Stepwise mutation of a nanobody against the ATP-cone domain of NrdR

The target was the ATP-cone domain of the transcriptional repressor NrdR from Bifidobacterium animalis subsp. lactis. The site was a largely helical surface on which small, aliphatic and aromatic residues lay alongside lysines, an arginine and acidic side chains. The binder was a 125-residue nanobody (VHH). Nothing here was measured; all structures and effects were predicted.

Target sequence: LLVKKRSGNVEQFDRNKVIAGVRKACQGRPIHEDDLKRLGQQVEEDLRARGVAQVPSDEVGKAILRPLKDLDEVAYLRFASVYQNFEDLED

Starting nanobody: QVQLVESGGGVVQTGDSLMLSCTVSGHISSDYDAGWFRQTPRKQREFVAAIAWFLDFVIYGNSVKGRFTVSRDNAKNMVYLRMNSLKPEDTAVYFCAVLVNPFQPLRSPETYNYWGQGTQVTVSS

Here is the predicted structure of the unmutated complex.
Amino acid sequence: LLVKKRSGNVEQFDRNKVIAGVRKACQGRPIHEDDLKRLGQQVEEDLRARGVAQVPSDEVGKAILRPLKDLDEVAYLRFASVYQNFEDLED
Amino acid sequence: QVQLVESGGGVVQTGDSLMLSCTVSGHISSDYDAGWFRQTPRKQREFVAAIAWFLDFVIYGNSVKGRFTVSRDNAKNMVYLRMNSLKPEDTAVYFCAVLVNPFQPLRSPETYNYWGQGTQVTVSS
Repeated sequence: LLVKKRSGNVEQFDRNKVIAGVRKACQGRPIHEDDLKRLGQQVEEDLRARGVAQVPSDEVGKAILRPLKDLDEVAYLRFASVYQNFEDLED
Repeated sequence: QVQLVESGGGVVQTGDSLMLSCTVSGHISSDYDAGWFRQTPRKQREFVAAIAWFLDFVIYGNSVKGRFTVSRDNAKNMVYLRMNSLKPEDTAVYFCAVLVNPFQPLRSPETYNYWGQGTQVTVSS
């Protein structure tokens, strides 16, 4: 599964990058590493279930929102408030 | 100590392209967000563009969208702003800035931790 950035660069989807980004949103929150790993797996499963070889990076960001809200609403609000300003997500 | 040094400014003609560079040095982890701002006399700093550490997501100010491209090279700790189709109203001092706190508003200059000293861009008619 490939991720296409708005710059045109293509890289392989890496669940660990999703986990690292979400971990930053969860800073100071009572979230266990196992919860982050499950979220990363859930996001990857969502993206792969679409049956495509390549996804835009904004779709990766969108796929995080629901699982993150279910995990911790404060971390979700941090992520969503910043995330909604990126050009990659406005498309 | 973190230091930011802009380069690449100068005097160009309307319609020209120019690339600004920002060298980020000092004690800083590579997971920072970066932004470009510009300032003319008697005005507040205007947001130009930013690039997030997360997935290299980008945002642009409305006046530069479609003409400017922000990018970064993490191996070199460099941040770039490519400016195409320059106009006289793009004339300003351009500053790069770095934000190390996670998930802060990137359009807001007050959230940025470190600033360069700026480089002048002048676009002649």

Numbering is sequential along each chain and follows no antibody scheme. Residues belong to the nanobody unless marked as the target's. In the starting model, CDR2 laid W53, F54, L55 and F57 against the target, while D56 formed a salt bridge with target K5. CDR3 contributed P102, F103 and L106, and D31 in CDR1 paired with target K24. Each step mutated the best design so far, called the current lead.

Step 1. Judged against the starting design, W53R+F54E+F57N conferred little change in predicted binding. These CDR2 aromatics had covered a surface including target A20, G21, I64, F79 and Y83. With polar replacements, the nanobody adopted a different pose: E54 formed a salt bridge with target R50, and N57 hydrogen-bonded to the backbone of target Q54. Like charges also met, R53 near target R50 and E54 near target E59. Because the pose moved, the result did not show that the original site tolerated polar residues. The starting design remained the lead.

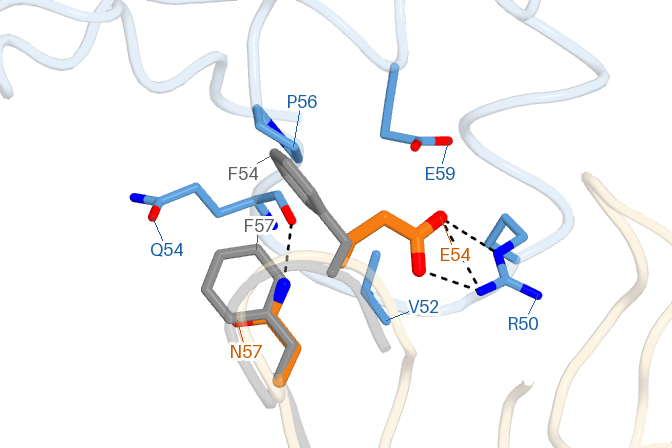
F54E+F57N near target R50, V52, Q54, P56 and E59, with the old binder laid onto the new pose (old side chains gray, new ones orange, target residues blue). Here and below, any dashes link polar atoms that lie close in one sampled model; some don't hold up in repeat predictions, and the text doesn't count them.

Step 2. Predicted affinity after P102L was reduced. Proline and leucine at this CDR3 position both rested against target K24, so the longer side chain found no new partner, while A52 lost its contact with target F86. That loss may have contributed, and the mutation was not kept.

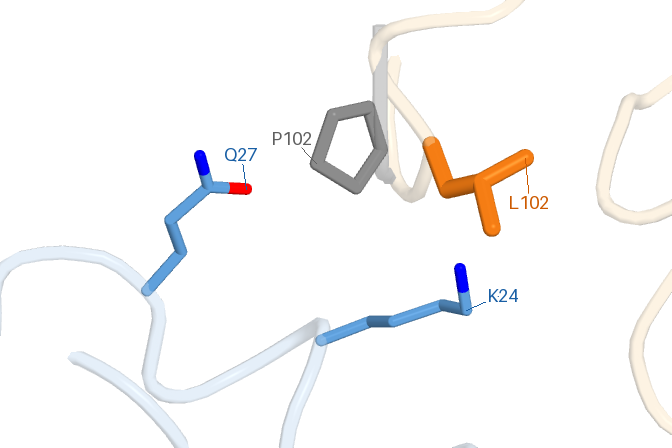
P102L beside target K24 and Q27.

Step 3. Under L106G, modelled affinity went down. L106 in CDR3 had leaned on target F86, whereas glycine made no lasting contact. W53, L55 and Q104 gained contacts with target K17, S57 and V82, respectively, and F57 lost target D58. The gains apparently did not offset the missing nonpolar contact or the flexibility that glycine brings to a loop, and L106 was retained.

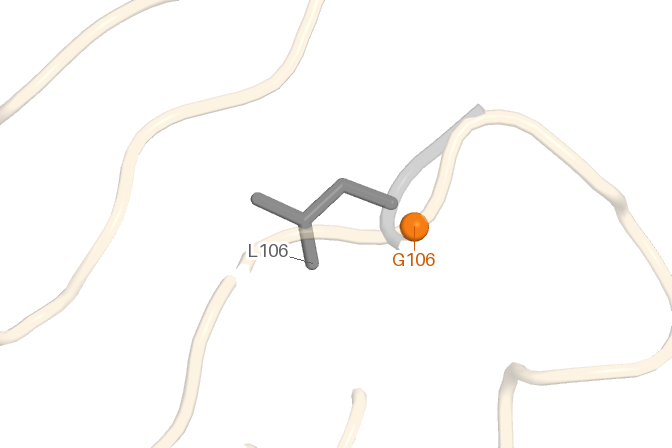
L106G, with the old binder laid onto the new pose and no target residue near enough to draw.

Step 4. F57P+I59F+P102L was expected to strengthen the complex, and the variant became the current lead. In CDR2, F57 had spread across target S57, D58, Y83, F86 and D88; the compact proline sat against target Y83. Position 59 shifted from target N85 and F86 to V82, and L102 stayed beside target K24. Both F54 and F103 now reached target Y83, F54 adding a hydrogen bond through its backbone. Meanwhile, A52 and L106 left target F86, and F103 left target V82. The interface thus seemed to gain by regrouping around the target tyrosine. P102L alone had been unfavorable, which pointed toward the CDR2 pair, but neither of those mutations was isolated.

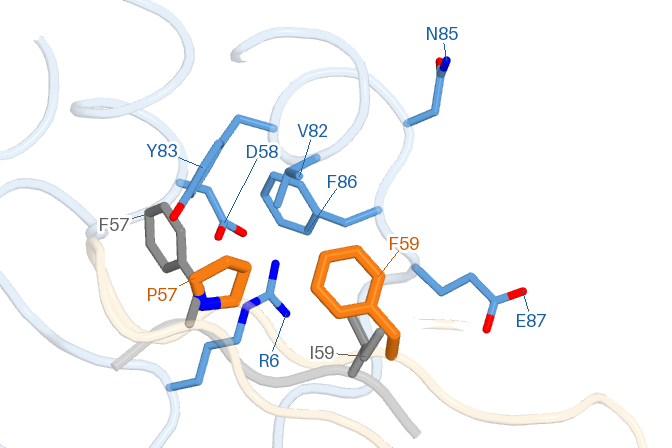
F57P+I59F with target D58, V82, Y83, N85 and F86.

Step 5. By the model's reckoning, the F54Y+F59Y+R107K variant was a far weaker binder than the current lead, and it was dropped. Y54 kept most of the phenylalanine's contacts, trading target G21 for K17, but brought a hydroxyl among the nonpolar target residues V18, I64 and F79. Y59 replaced nonpolar contact with target V82 by a hydrogen bond to its backbone. K107 in CDR3 only grazed target L89 and D91, where arginine had had no steady partner. Stripping water from the new hydroxyls may have been costly, although this step could not apportion the loss.

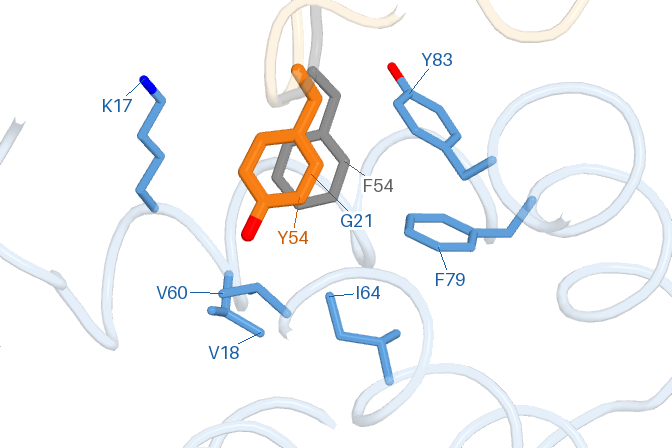
F54Y among target K17, V18, G21, I64, F79 and Y83.

Step 6. Judged against the current lead, V58I conferred essentially no change in computed binding. Valine at this CDR2 position had only brushed target R6, and the slightly larger isoleucine made fuller contact with it. Extra contact with a flexible, charged side chain appeared to be worth little, and V58 was retained.

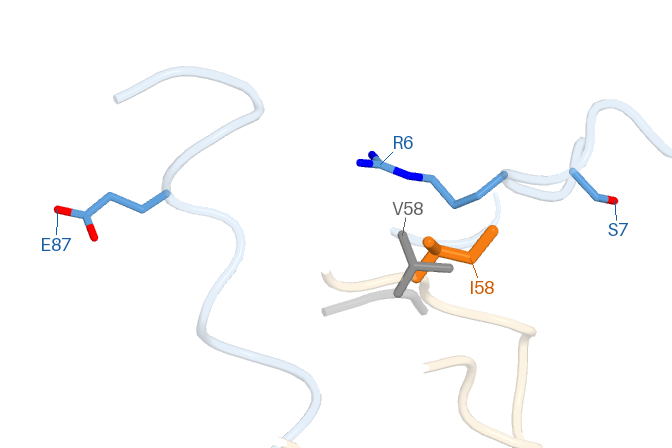
V58I near target R6, S7 and E87.

Step 7. Predicted affinity after A34D+P57F+F59I was greatly reduced, and the lead stood. The restored F57 touched target S57, D58, G61 and Y83, but I59 scarcely reached target V82, and the F54 backbone lost its hydrogen bond to target Y83. New contacts from F103 to target G21 and from L106 to target V82 did not compensate. This was consistent with P57 and F59 supporting a favorable CDR2 conformation. However, position 34 in CDR1 had no steady target contact before or after, and a charge there could separately have disturbed the nanobody's own fold.

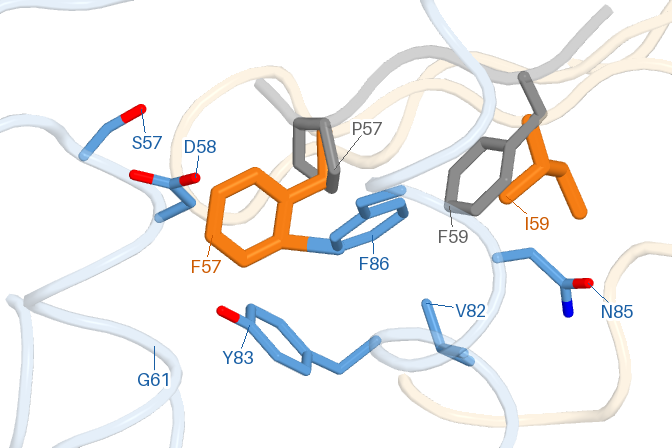
P57F+F59I with target S57, D58, G61, V82, Y83 and N85.

Step 8. Under L55F, computed affinity went down, so L55 was kept. This CDR2 leucine had lain against target V60 and Y83. Phenylalanine held on to target V60 but left Y83, reaching instead toward target V3, E11, K17 and S57. F54 also gained target K17, and F103 target V82. The wider footprint may have been a poor exchange because it swapped an aromatic neighbor for mostly polar ones.

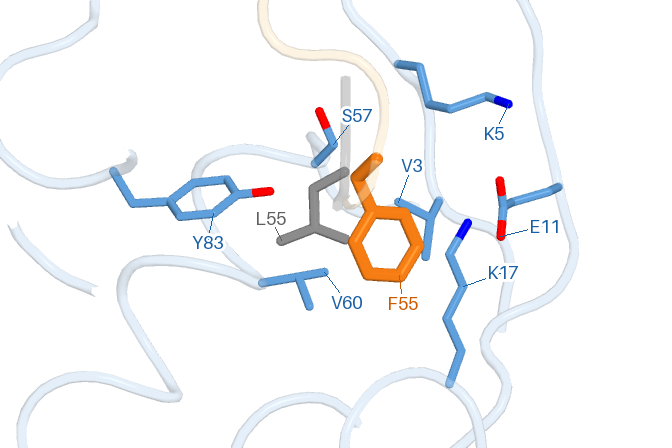
L55F with target V3, E11, K17, S57, V60 and Y83.

Step 9. A52I+P57I+L102W was expected to weaken the complex severely and was discarded. I52 in CDR2 merely skimmed target V82, as alanine had skimmed target Y83, and W102 met target K24 just as leucine had. I57 lay against target F86 instead of Y83. Target Y83 also lost its hydrogen bond from the F54 backbone and its contact with F103. As in step 7, replacing P57 coincided with loss of that bond, suggesting that proline helped shape the loop, though the added bulk at 52 and 102 could have shared the blame.

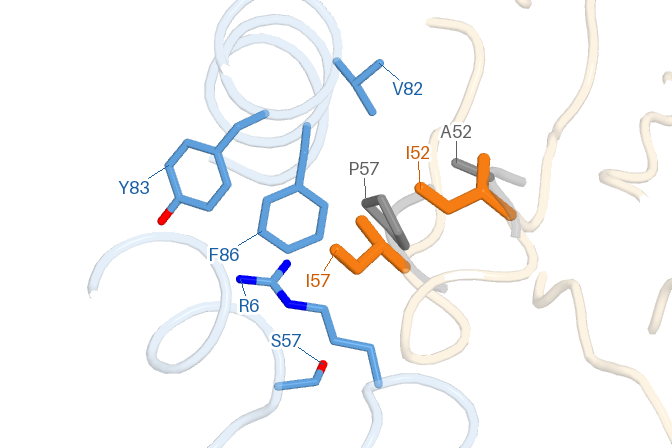
A52I+P57I near target V82, Y83 and F86.

Step 10. By the model's reckoning, the F103W variant was a weaker binder than the current lead. F103 in CDR3 had occupied a patch formed by target K24, A25, R78, F79 and Y83. Tryptophan kept these neighbors and added target G21 and V82, while F54 gained target K17. The contacts alone did not explain the decline; possibly the indole was too bulky to sit comfortably between the helices. The mutation was not carried forward.

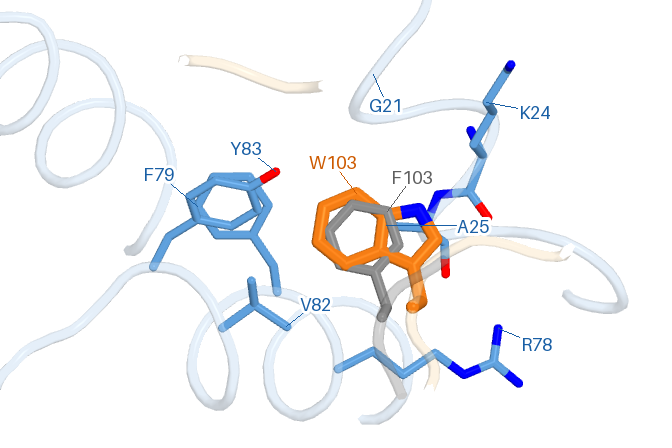
F103W among target G21, K24, A25, R78, F79, V82 and Y83.

Step 11. Judged against the current lead, A34F+V58T+F59I conferred diminished binding in the prediction and was set aside. Position 34 still had no steady target contact, and position 58 exchanged a glancing touch of target R6 for one of target F86. The clearest interface change was at 59, where isoleucine lay on target F86 instead of V82. This fitted a preference for phenylalanine there, but a large ring at 34 might also have strained the nanobody.

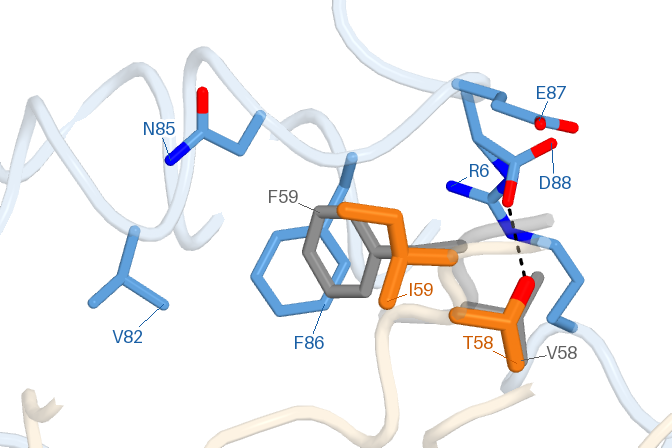
V58T+F59I with target R6, V82, F86 and E87.

Step 12. Predicted affinity after F103L was improved, and this variant became the current lead. Leucine kept the ring's target neighbors, added target V82 and formed a main-chain hydrogen bond with the backbone of target K24. Contacts around that lysine rearranged: D33 in CDR1 took over the salt bridge from D31, which now made a backbone hydrogen bond to it, and L102 let go of it. W53 also reached target K17. Together with step 10, this suggested that a smaller nonpolar side chain let CDR3 settle closer to the target helix.

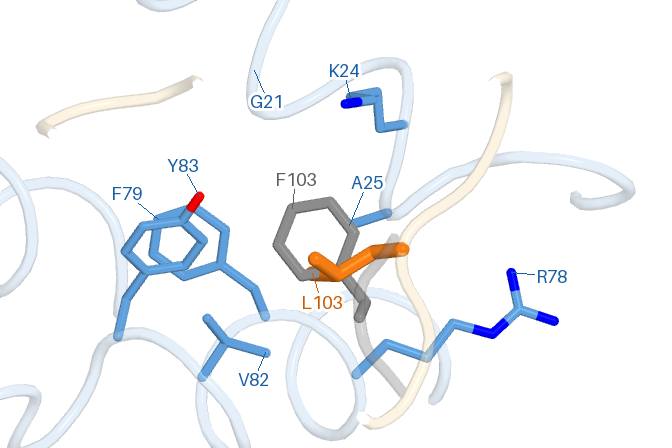
F103L among target K24, A25, R78, F79, V82 and Y83.

Step 13. Under N101S, modelled affinity held roughly steady. The CDR3 asparagine had made only marginal contact with target K24 and Q27, and the serine variant formed a backbone hydrogen bond with target Q27. A bond at the edge of an interface often just replaces one to water, which may explain the lack of gain. N101 was retained.

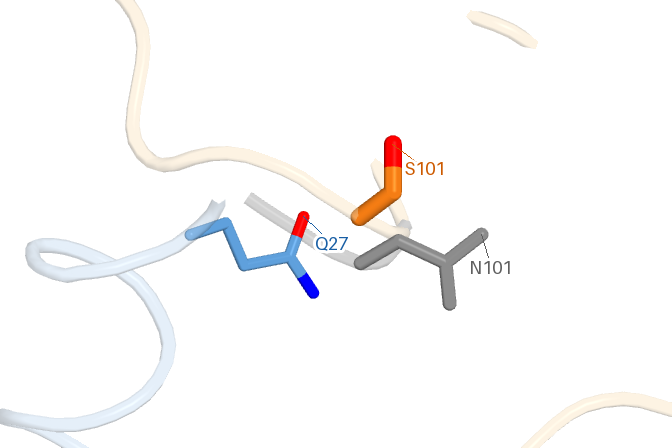
N101S beside target Q27.

Step 14. L99I was expected to strengthen the complex and was carried into the current lead. Neither residue at this CDR3 position made sustained contact with the target. Nearby, contact with target R78 passed from L103 to L102. The β-branched isoleucine may have adjusted the loop from its base, but the contacts gave no direct explanation for the gain.

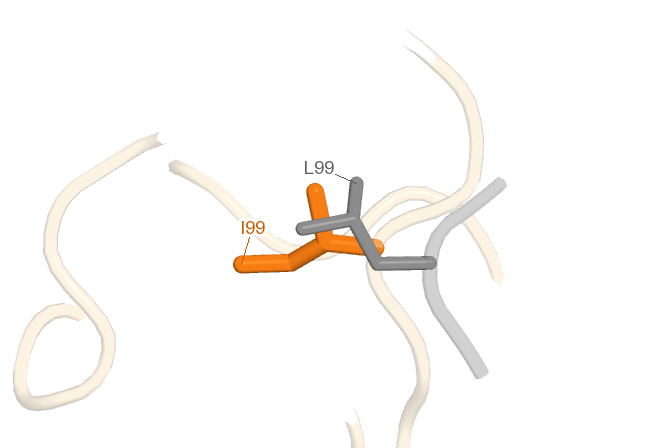
L99I, with no target residue near enough to draw.

Step 15. By the model's reckoning, the F54Y variant bound more weakly than the current lead, and F54 was kept. Tyrosine preserved the contacts with target K17, V18, G21, I64, F79 and Y83, as well as the backbone hydrogen bond. Elsewhere, a salt bridge that the lead made between R107 and target E87 disappeared. Tested alone here, the added hydroxyl appeared ill suited to a mainly nonpolar pocket, and it may have caused part of the loss in step 5.

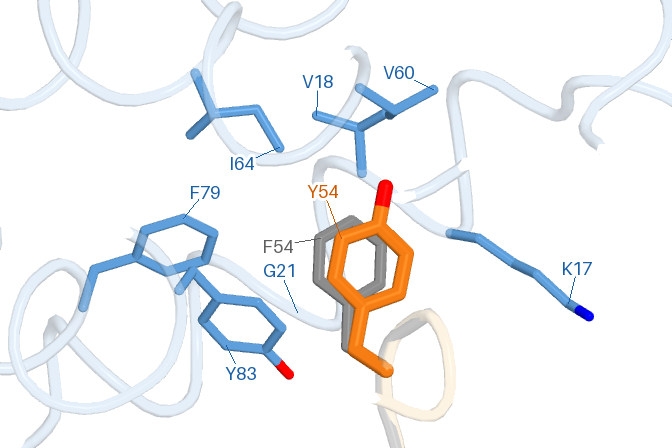
F54Y with target K17, V18, G21, I64, F79 and Y83.

Step 16. Judged against the current lead, Y32V+V58T+R107T conferred diminished predicted binding and was not kept. V32 in CDR1 gave up the tyrosine's slight contact with target K24, and T58 grazed target D88 as valine had. T107, short and neutral, could not maintain the salt bridge to target E87. That was the most plausible cause, though the mutations were not separated.

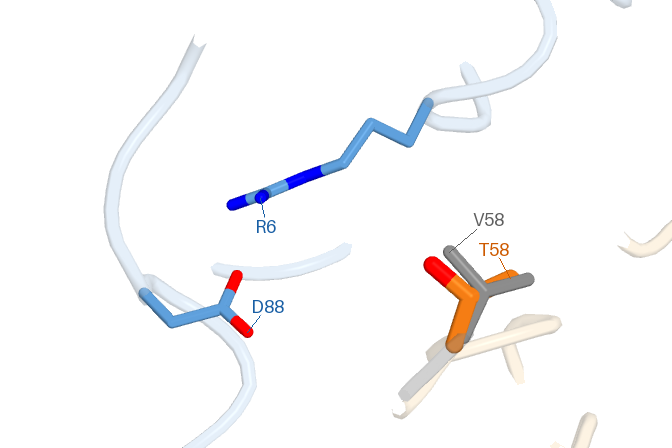
V58T near target R6 and D88.

The best design overall came from step 14 and carried F57P+I59F+L99I+P102L+F103L. It was predicted to bind far better than the starting nanobody, and its interface was modelled with confidence.

Final nanobody: QVQLVESGGGVVQTGDSLMLSCTVSGHISSDYDAGWFRQTPRKQREFVAAIAWFLDPVFYGNSVKGRFTVSRDNAKNMVYLRMNSLKPEDTAVYFCAVIVNLLQPLRSPETYNYWGQGTQVTVSS

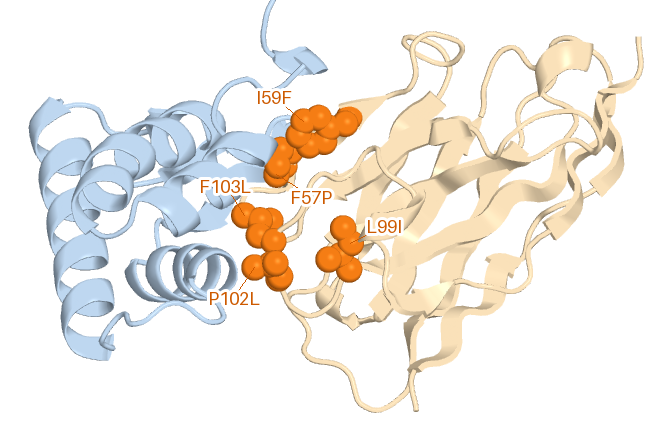
The whole final complex, with the target pale blue, the nanobody pale orange and the side chains that differ from the start as orange spheres.

The predictions favored a nonpolar core organized around target Y83. In CDR2, this meant phenylalanine at 54 against target V18, G21, I64 and F79, with its backbone bonded to target Y83, and leucine at 55 against target V60 and Y83. Proline at 57 and phenylalanine at 59, favored as a pair, covered target Y83, F86 and V82. In CDR3, position 103 preferred leucine against target A25, F79 and V82, with L102 beside target R78 and isoleucine at 99 apparently helping indirectly. Complementary charges bordered this core: D33 with target K24, D56 with target K5 and R107 with target E87.

The predictions disfavored a hydroxyl on the ring at 54, phenylalanine at 55, tryptophan at 103 and, in the starting design, glycine at 106. Combinations that replaced P57, F59, R107 or A34 also fared poorly, while added peripheral contacts at 58 and 101 brought no clear benefit. On this surface, the modelled gains seemed to follow side-chain fit more than size.